Designing a minibinder against adenylyl-sulfate kinase

This site on adenylyl-sulfate kinase from Ekhidna sp. poses a problem of mixed chemistry. Leucines, isoleucines and a valine offer a greasy surface, but arginines, a lysine and polar loops surround them. A binder has to cover the hydrocarbon without stranding the polar groups beside it. All structures here are modeled, and every statement about binding is a prediction from those models rather than a measurement.

Target sequence: MVISLIGLSGSGKSIVGRELVDRLRERYPNTVLLDGDELRATIAPDLGHTYEDRRESEARRSKLCKLLHNQGIHVVCAGLSNYPEWRNWCRENISHYFEVYLHVPLELLEKRDRKQIYDKARQGLLDNVVGINIPFVPPEHPDITIDNIGEISVDHLAKRILDALPTDYLSFS

Starting binder sequence: GVSKEEIIERLERILSSAKSLAAKRAEKNEDDYIDFMLAAAAYTLLSDFKNGRMKPSPELEKAIDRIEKLVEELKKKQ

Computed backbone of the complex, before any changes:
């Protein structure tokens, strides 16, 4: 199975993804987290952060999800996923694909802005920030939408995602 | 069965081989980036084993066998 966690920077993809993997590994030890930021040095060392670079990086990440799944590994992918063509490709090419939208309003992300990404983008100090310089294209038909807007525990969010999974998605046979 | 240390050694060899293939890339291959993907796969598994987040299992060993085979097949094309 591949679980794709989609959302803007600051939406909690990595922290929710880690919790999901930790829970899945209790029964399915062959489970990994693909964090787009952590993978960039290996999967996209030749790419920057332009629109086309991000599109190509998403293509590679999508194909890596399929590669790992074909080897009998469950994948939780924490990526921005701003390209409908690659979401559609995953849905068509990965047999057990589950799409999670972690929704946080942009205004709330800007207010928190712990890494000062959004503020620097508005000042012109960063280019190619999705949601500011590049339009965000949210998933049109996610399997589940999670509003991560407040004090909801990561544990509760992970449980909601796991409860929504089709039980046959965790079988490779 | 196979120890965690043996799996780490295998993954280190797989990662090193995939990185070497990626470094020898003379031109971009528009059809695939299999060398980068295999490096990323090995790196992901290796990191989790070294950090104590992942334990050996028969399913994982089979997955590592398949990944290793893909790297060896790619090396033959060099």
């Amino acid at each position: 199975m591949v679980i794709s966690l989609i959302g803007l920077s600051g939406s909690g993809k990595s922290i929710v993804g880690r919790e999901l993997v930790d829970r899945l590994r209790e029964r399915y030890p062959n489970t990994v987290l693909l964090d787009g930021d952590e993978l960039r040095a290996t999967i996209a060392p030749d790419l920057g952060h332009t629109y086309e670079d991000r599109r190509e990086s998403e293509a590679r990440r999508s194909k890596l999800c399929k590669l790992l799944h074909n080897q009998g590994i469950h994948v939780v992918c924490a990526g921005l996923s701003n390209y409908p063509e690659w979401r559609n490709w995953c849905r068509e090419n990965i047999s057990h694909y589950f799409e999670v939208y972690l929704h946080v309003p942009l205004e709330l992300l800007e207010k928190r802005d712990r890494k000062q990404i959004y503020d620097k983008a508005r000042q012109g100090l960063l280019d190619n920030v999705v949601g500011i310089n590049i339009p965000f294209v949210p998933p049109e038909h996610p399997d589940i939408t999670i509003d991560n807007i407040g004090e909801i525990s990561v544990d509760h969010l992970a449980k909601r995602i796991l409860d929504a999974l089709p039980t046959d998605y965790l079988s490779f046979s | 069965g196979v120890s965690k240390e043996e799996i780490i050694e295998r993954l280190e060899r797989i990662l090193s081989s995939a990185k070497s293939l990626a470094a020898k890339r003379a031109e971009k291959n528009e059809d695939d980036y299999i060398d980068f993907m295999l490096a990323a796969a090995a790196y992901t598994l290796l990191s989790d084993f070294k950090n104590g987040r992942m334990k050996p299992s028969p399913e994982l060993e089979k997955a590592i066998d398949r990944i290793e085979k893909l790297v060896e097949e790619l090396k033959k094309k060099q």

The 78-residue binder lays its second helix across the target's Ile43, Leu64 and Val32, while its third helix meets the loops around the target's Asn30 and Ile73. Each step modifies the incumbent, the best design so far. Changes are always in the binder, and the contact partners named belong to the target.

Step 1. Changing methionine 54 to leucine, isoleucine 67 to leucine and lysine 76 to alanine scores far below the starting design, which remains the incumbent. The binder's Met54 only grazes Arg25, Pro29, Thr31 and Val32, whereas leucine settles against Arg25. Position 67 moves closer to Gln71, and position 76 has no lasting partner either way. These modest shifts do not explain so large a loss.

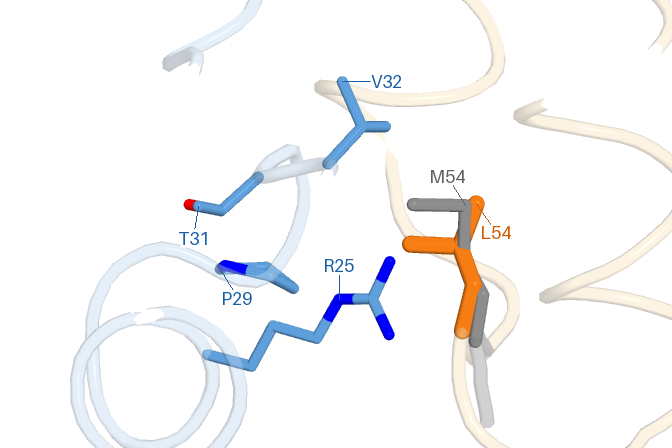
Methionine 54 to leucine near the target's Arg25, Pro29, Thr31 and Val32, with the old side chain gray, the new one orange and target residues blue. Here and below, any dashes link polar atoms that lie close in one sampled model; only those that persist from model to model count as bonds in the text.

Step 2. Methionine 37 to leucine, glutamate 59 to glutamine and leucine 60 to methionine are together predicted to boost binding, and all three carry forward. Position 37 stays against Lys63 and Leu64. The binder's Gln59 adds Pro29 to its contact with Asn30, and its Met60 rests on Asn30 and Ile73, where leucine merely brushed Asn30. Better coverage of these loops is a plausible reason, though no single change can take the credit.

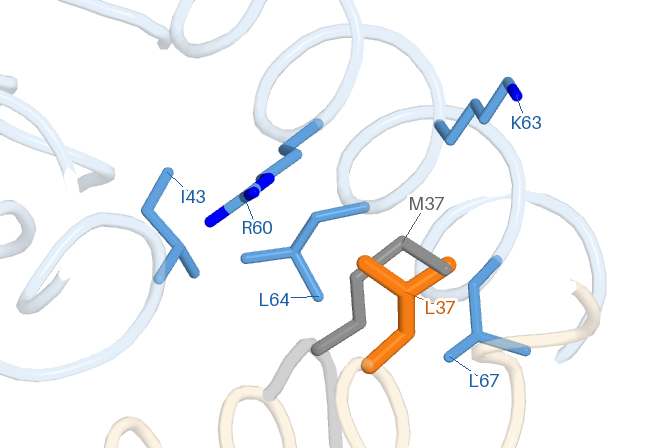
Methionine 37 to leucine beside the target's Lys63, Leu64 and Leu67.

Step 3. Alanine 63 to serine is predicted to be neutral and is not kept. The alanine sits against the target's Gln71 and Ile73; serine keeps Ile73 and hydrogen-bonds to the Gln71 backbone. A hydroxyl seems to fit, but the new bond may only repay the cost of taking it out of water.

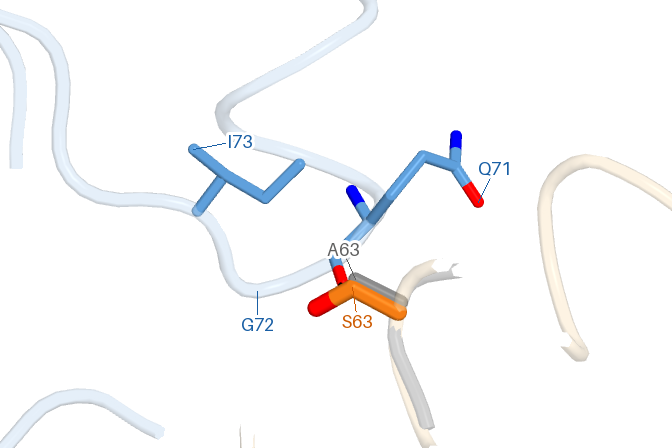
Alanine 63 to serine by the target's Gln71, Gly72 and Ile73.

Step 4. Alanine 63 to arginine scores far below the incumbent. The model no longer places the binder reliably, so there are no new contacts to read. A spot where a methyl group already meets the target's Gln71 and Ile73 probably has no room for a long, charged side chain.

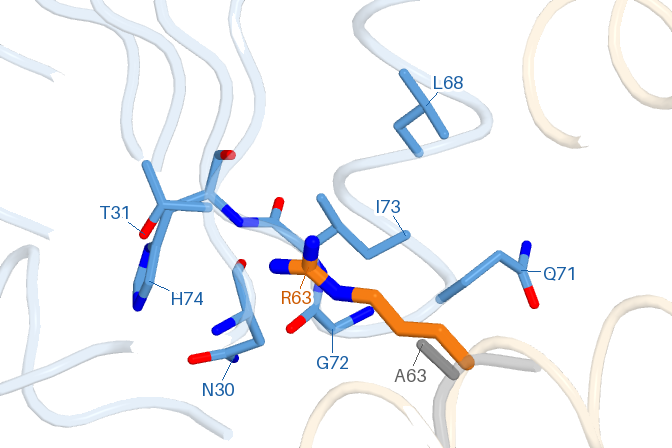
Alanine 63 to arginine, overlaid on the earlier design's pose, among the target's Asn30, Gln71 and Ile73.

Step 5. Tyrosine 33 to glutamate is predicted to be beneficial, and this design becomes the incumbent. The tyrosine lies against the target's Arg60 and Lys63, hydrogen-bonding to the lysine. Glutamate gives up Arg60 but forms a salt bridge with Lys63. The gain belongs to this one change, and suggests that this basic edge prefers a complementary charge to an aromatic ring.

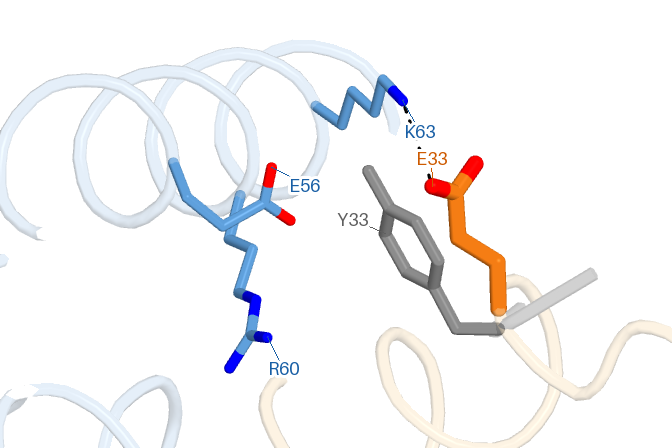
Tyrosine 33 to glutamate near the target's Glu56, Arg60 and Lys63.

Step 6. Glutamate 33 to leucine, leucine 37 to asparagine and glutamine 59 to leucine are predicted to diminish binding sharply. The binder's Leu33 cannot make the salt bridge and hardly reaches Lys63. Its Asn37 still meets Lys63 and Leu64, but now presents a polar amide to hydrocarbon, and its Leu59 loses Pro29. Any of these could contribute.

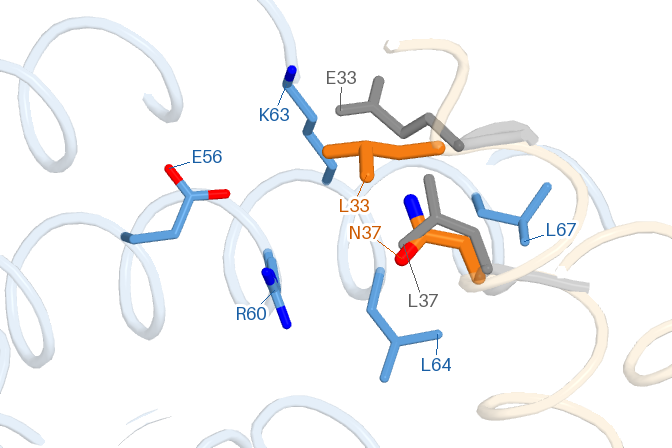
Leucine 37 to asparagine and glutamate 33 to leucine, facing the target's Arg60, Lys63 and Leu64.

Step 7. With arginine 25 to phenylalanine and arginine 53 to glutamate, the design scores below the incumbent. Binder position 25 stays clear of the target in both forms. Glutamate at 53 removes a like-charge approach to the target's Arg18, but also loses a backbone hydrogen bond to the target's Arg25. The two changes cannot be separated here.

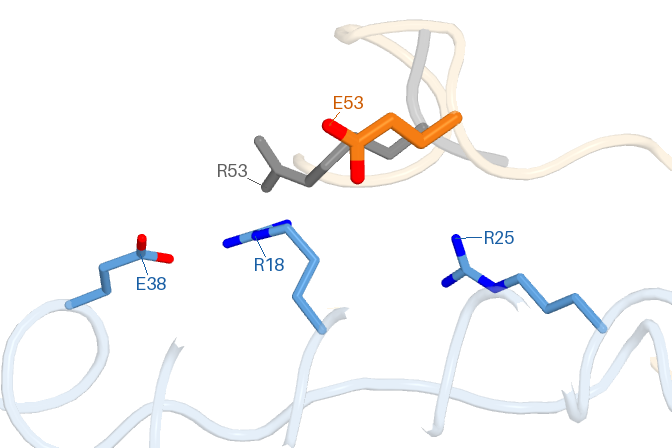
Arginine 53 to glutamate near the target's Arg18, Arg25 and Glu38.

Step 8. Threonine 44 to isoleucine, paired with arginine 53 to glutamate, scores level with the incumbent, and neither is kept. Isoleucine extends the threonine's contact with Leu34 to Leu39 and Leu64, a natural match for these aliphatic residues. The binder's Glu53 again loses the backbone bond and now lies near the target's Asp22, another acid. A gain and a loss may be cancelling.

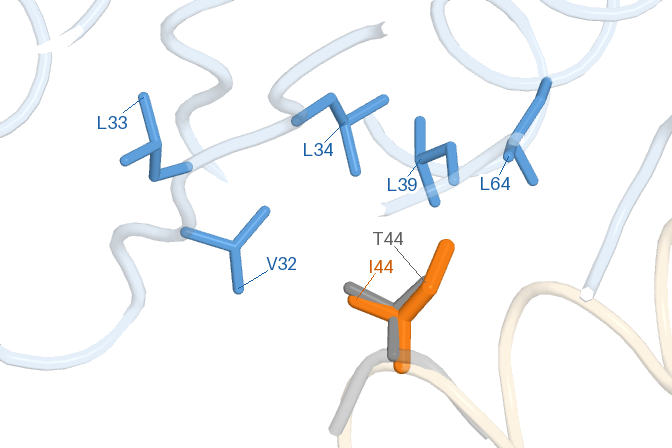
Threonine 44 to isoleucine among the target's Val32, Leu34, Leu39 and Leu64.

Step 9. Serine 57 to isoleucine with glutamine 59 to glycine is predicted to be strongly deleterious. Both original residues lean on the target's Pro29, with the glutamine also on Asn30, and the variant has no dependable docking position. Serine often caps the start of a helix and glycine tends to loosen one, so the binder's third helix may suffer.

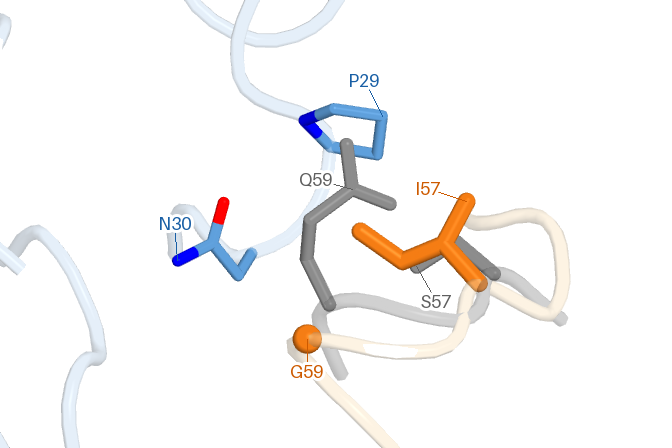
Serine 57 to isoleucine and glutamine 59 to glycine by the target's Pro29 and Asn30.

Step 10. Aspartate 48 to phenylalanine, serine 57 to aspartate and arginine 66 to lysine score far below the incumbent. The phenylalanine reaches the target's Val32 and Leu33, at the price of the aspartate's salt bridge with Arg25. Position 57 keeps Pro29, while the binder's Lys66 touches Gln71 without arginine's hydrogen bond to its backbone. The added greasy contact apparently cannot cover the combined cost.

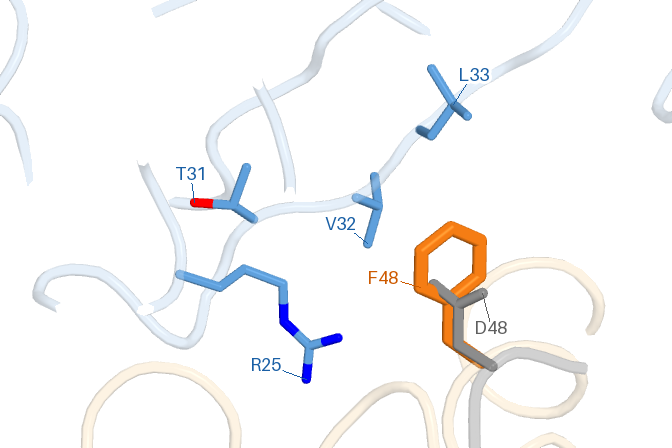
Aspartate 48 to phenylalanine near the target's Arg25, Val32 and Leu33.

Step 11. The combination of alanine 40 to tryptophan, tyrosine 43 to glutamine and methionine 60 to tryptophan is predicted to be neutral, so the incumbent stands. The binder's Trp40 spreads from Leu64 to Thr42, Ile43 and Arg60, and its Gln43 stays on Thr42. Its Trp60 adds Pro29 and Val32 and hydrogen-bonds to the Pro29 backbone. However, the binder's Phe36 loses Ile43 and its Leu45 loses Ile73, so the rings may simply displace existing packing.

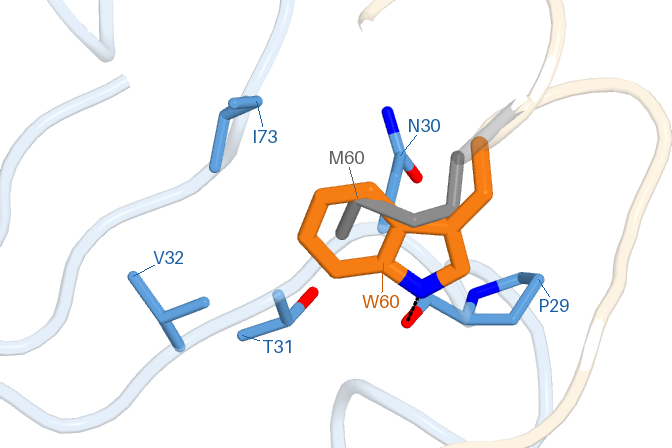
Methionine 60 to tryptophan among the target's Pro29, Asn30, Val32 and Ile73.

Step 12. Tyrosine 43 to lysine with threonine 44 to isoleucine scores above the incumbent and replaces it. Lysine keeps the contact with the target's Thr42, and isoleucine touches Leu64 as well as Leu34. The binder's Phe36 also regains Arg60, and its Ser47 hydrogen-bonds to Glu38. This fits the idea that isoleucine's benefit was masked in step 8, but the lysine may matter as much.

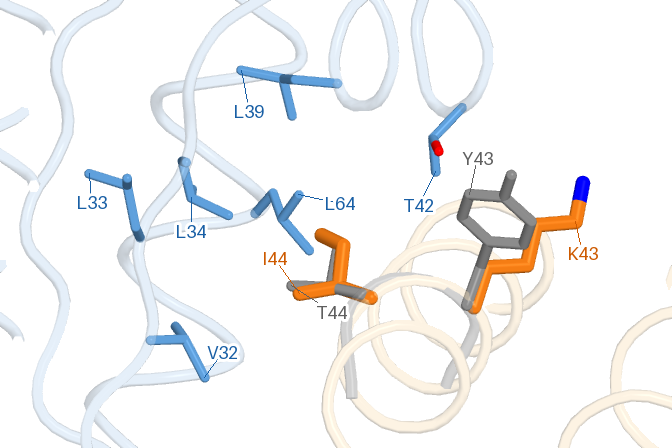
Threonine 44 to isoleucine and tyrosine 43 to lysine, with the target's Leu34, Thr42 and Leu64.

Step 13. Leucine 37 to tryptophan, alanine 41 to leucine and arginine 66 to glutamine are predicted to diminish binding greatly. The tryptophan adds Arg60, and the leucine presses on the target's Leu67 and Leu68, which alanine scarcely reached. The glutamine exchanges backbone hydrogen bonds with Gln71 and Ser173 for bonds to the Asn70 backbone and Gln71. Meanwhile the binder's Glu33 loses its salt bridge and its Phe36 loses Arg60, perhaps because the added bulk pushes that end of the helix away.

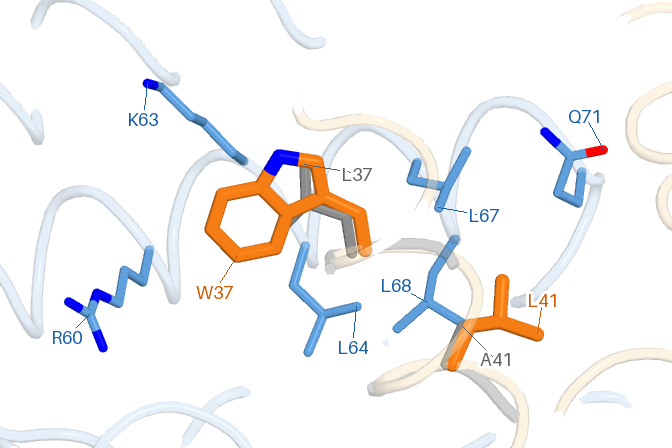
Leucine 37 to tryptophan and alanine 41 to leucine along the target's Lys63, Leu64, Leu67 and Leu68.

Step 14. A large drop in binding is predicted for phenylalanine 36 to glutamine, leucine 37 to phenylalanine and alanine 63 to glutamate. No trustworthy arrangement of the complex emerges. The changes remove the ring that covers the target's Ile43 and Arg60, enlarge the residue on Leu64 and put a charge beside Ile73. The last echoes step 4, though it is not isolated here.

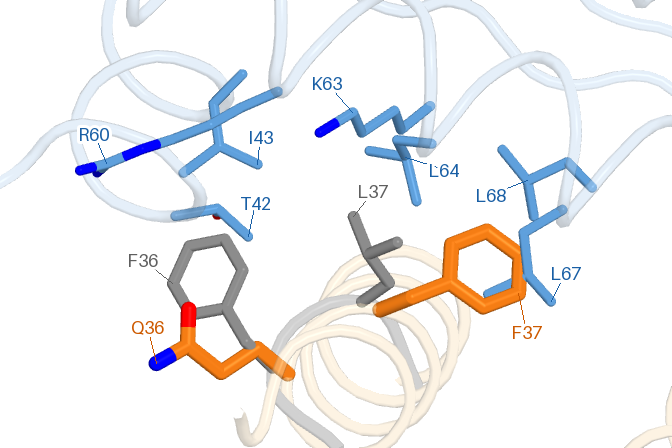
Leucine 37 to phenylalanine and phenylalanine 36 to glutamine, overlaid on the earlier design's pose, near the target's Ile43, Arg60 and Leu64.

Step 15. Leucine 37 to methionine, alanine 63 to threonine and arginine 66 to lysine are predicted to be deleterious. Methionine adds Arg60, and threonine hydrogen-bonds to Asn30 and the Gln71 backbone while staying on Ile73. Lysine loses both of arginine's backbone hydrogen bonds, and the binder's Met60 comes off Ile73. The new polar contacts seem a poor exchange for those lost.

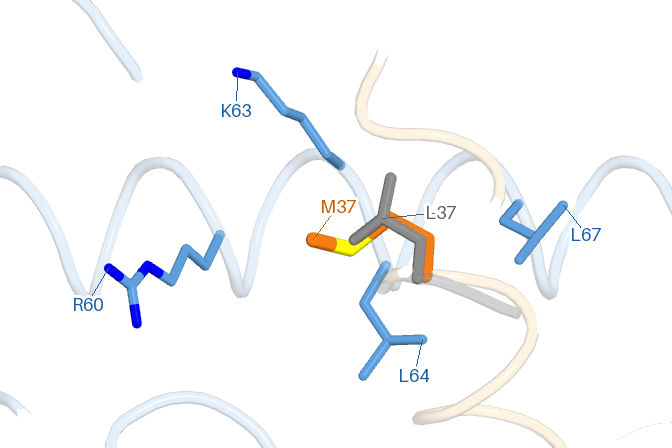
Leucine 37 to methionine beside the target's Arg60, Lys63 and Leu64.

Step 16. Phenylalanine 36 to tyrosine scores about the same as the incumbent and is not adopted. The ring stays on the target's Arg60 but leaves Ile43, and the hydroxyl finds no partner. Either aromatic residue appears to serve.

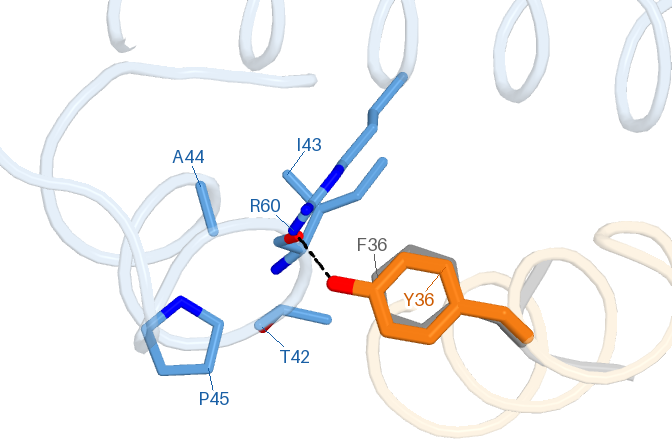
Phenylalanine 36 to tyrosine near the target's Ile43, Pro45 and Arg60.

Step 17. Phenylalanine 36 to methionine, alanine 41 to histidine and alanine 63 to aspartate score far below the incumbent. The binder's placement becomes uncertain, so any explanation rests on the old contacts. Position 36 loses its ring, histidine brings polar bulk toward the target's Leu64, Leu67 and Leu68, and a charge again lands beside Ile73.

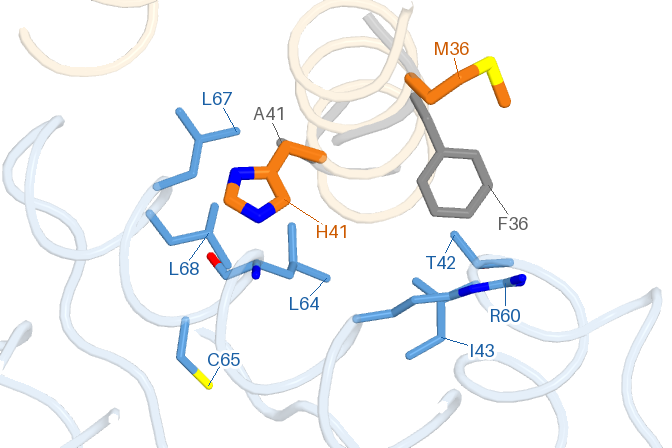
Alanine 41 to histidine and phenylalanine 36 to methionine, overlaid on the earlier design's pose, near the target's Ile43, Arg60, Leu64 and Leu68.

Step 18. Glutamine 59 to lysine with arginine 66 to tyrosine is predicted to be neutral, leaving the incumbent in place. Lysine keeps Pro29 and Asn30 and adds a hydrogen bond to the target's Arg27 backbone. Tyrosine lies against Gln71 without arginine's hydrogen bonds. Those bonds are therefore either dispensable or offset here, which cautions against blaming them alone for earlier losses.

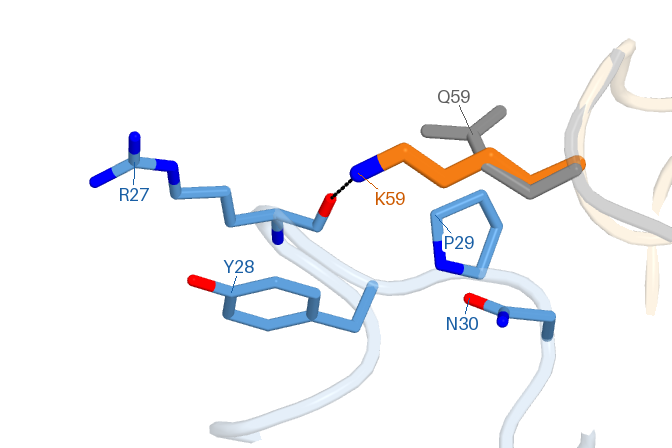
Glutamine 59 to lysine by the target's Arg27, Pro29 and Asn30.

The best design is the one from step 12, which scores far above the start and has a confidently modeled interface. Its substitutions are Glu33, Leu37, Lys43, Ile44, Gln59 and Met60.

Final binder sequence: GVSKEEIIERLERILSSAKSLAAKRAEKNEDDEIDFLLAAAAKILLSDFKNGRMKPSPQMEKAIDRIEKLVEELKKKQ

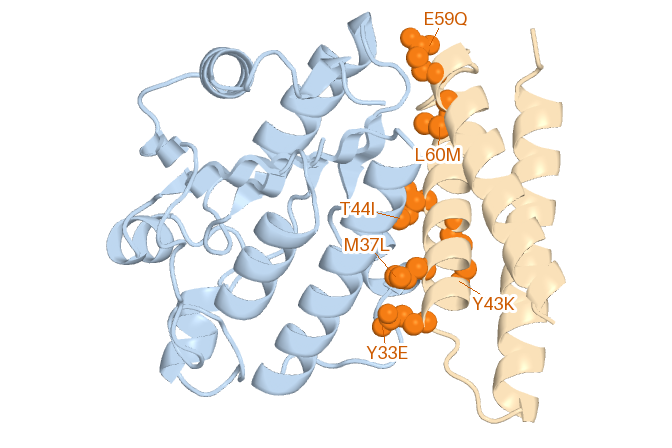
The whole final complex, with the target pale blue, the binder pale orange and side chains that differ from the start as orange spheres.

For this target, the predictions favor a moderately sized hydrophobic center. On the binder's second helix, that means an aromatic ring at 36 against the target's Arg60, leucine at 37 and isoleucine at 44 around Leu64, and leucine at 45 on Ile73. The third helix does well with methionine at 60 on Asn30 and Ile73, and a long polar residue at 59 across Pro29 and Asn30.

At the rim, the predictions favor acids facing the target's bases. The binder's Glu33 against Lys63 is the one gain shown in isolation, and its Asp48 pairs with Arg25. Its Arg53, which ends up salt-bridged to Glu38, and its Arg66 on Gln71 are reasonable to keep.

Binder position 63 is best left small, as alanine or serine, since every variant with a charge there loses its modeled pose. Bulk at 37 and 41, a polar residue at 37 and glycine at 59 also look unfavorable, although each appears only alongside other changes. Extra contacts do not by themselves raise predicted binding, particularly when they come at the expense of a salt bridge or existing packing.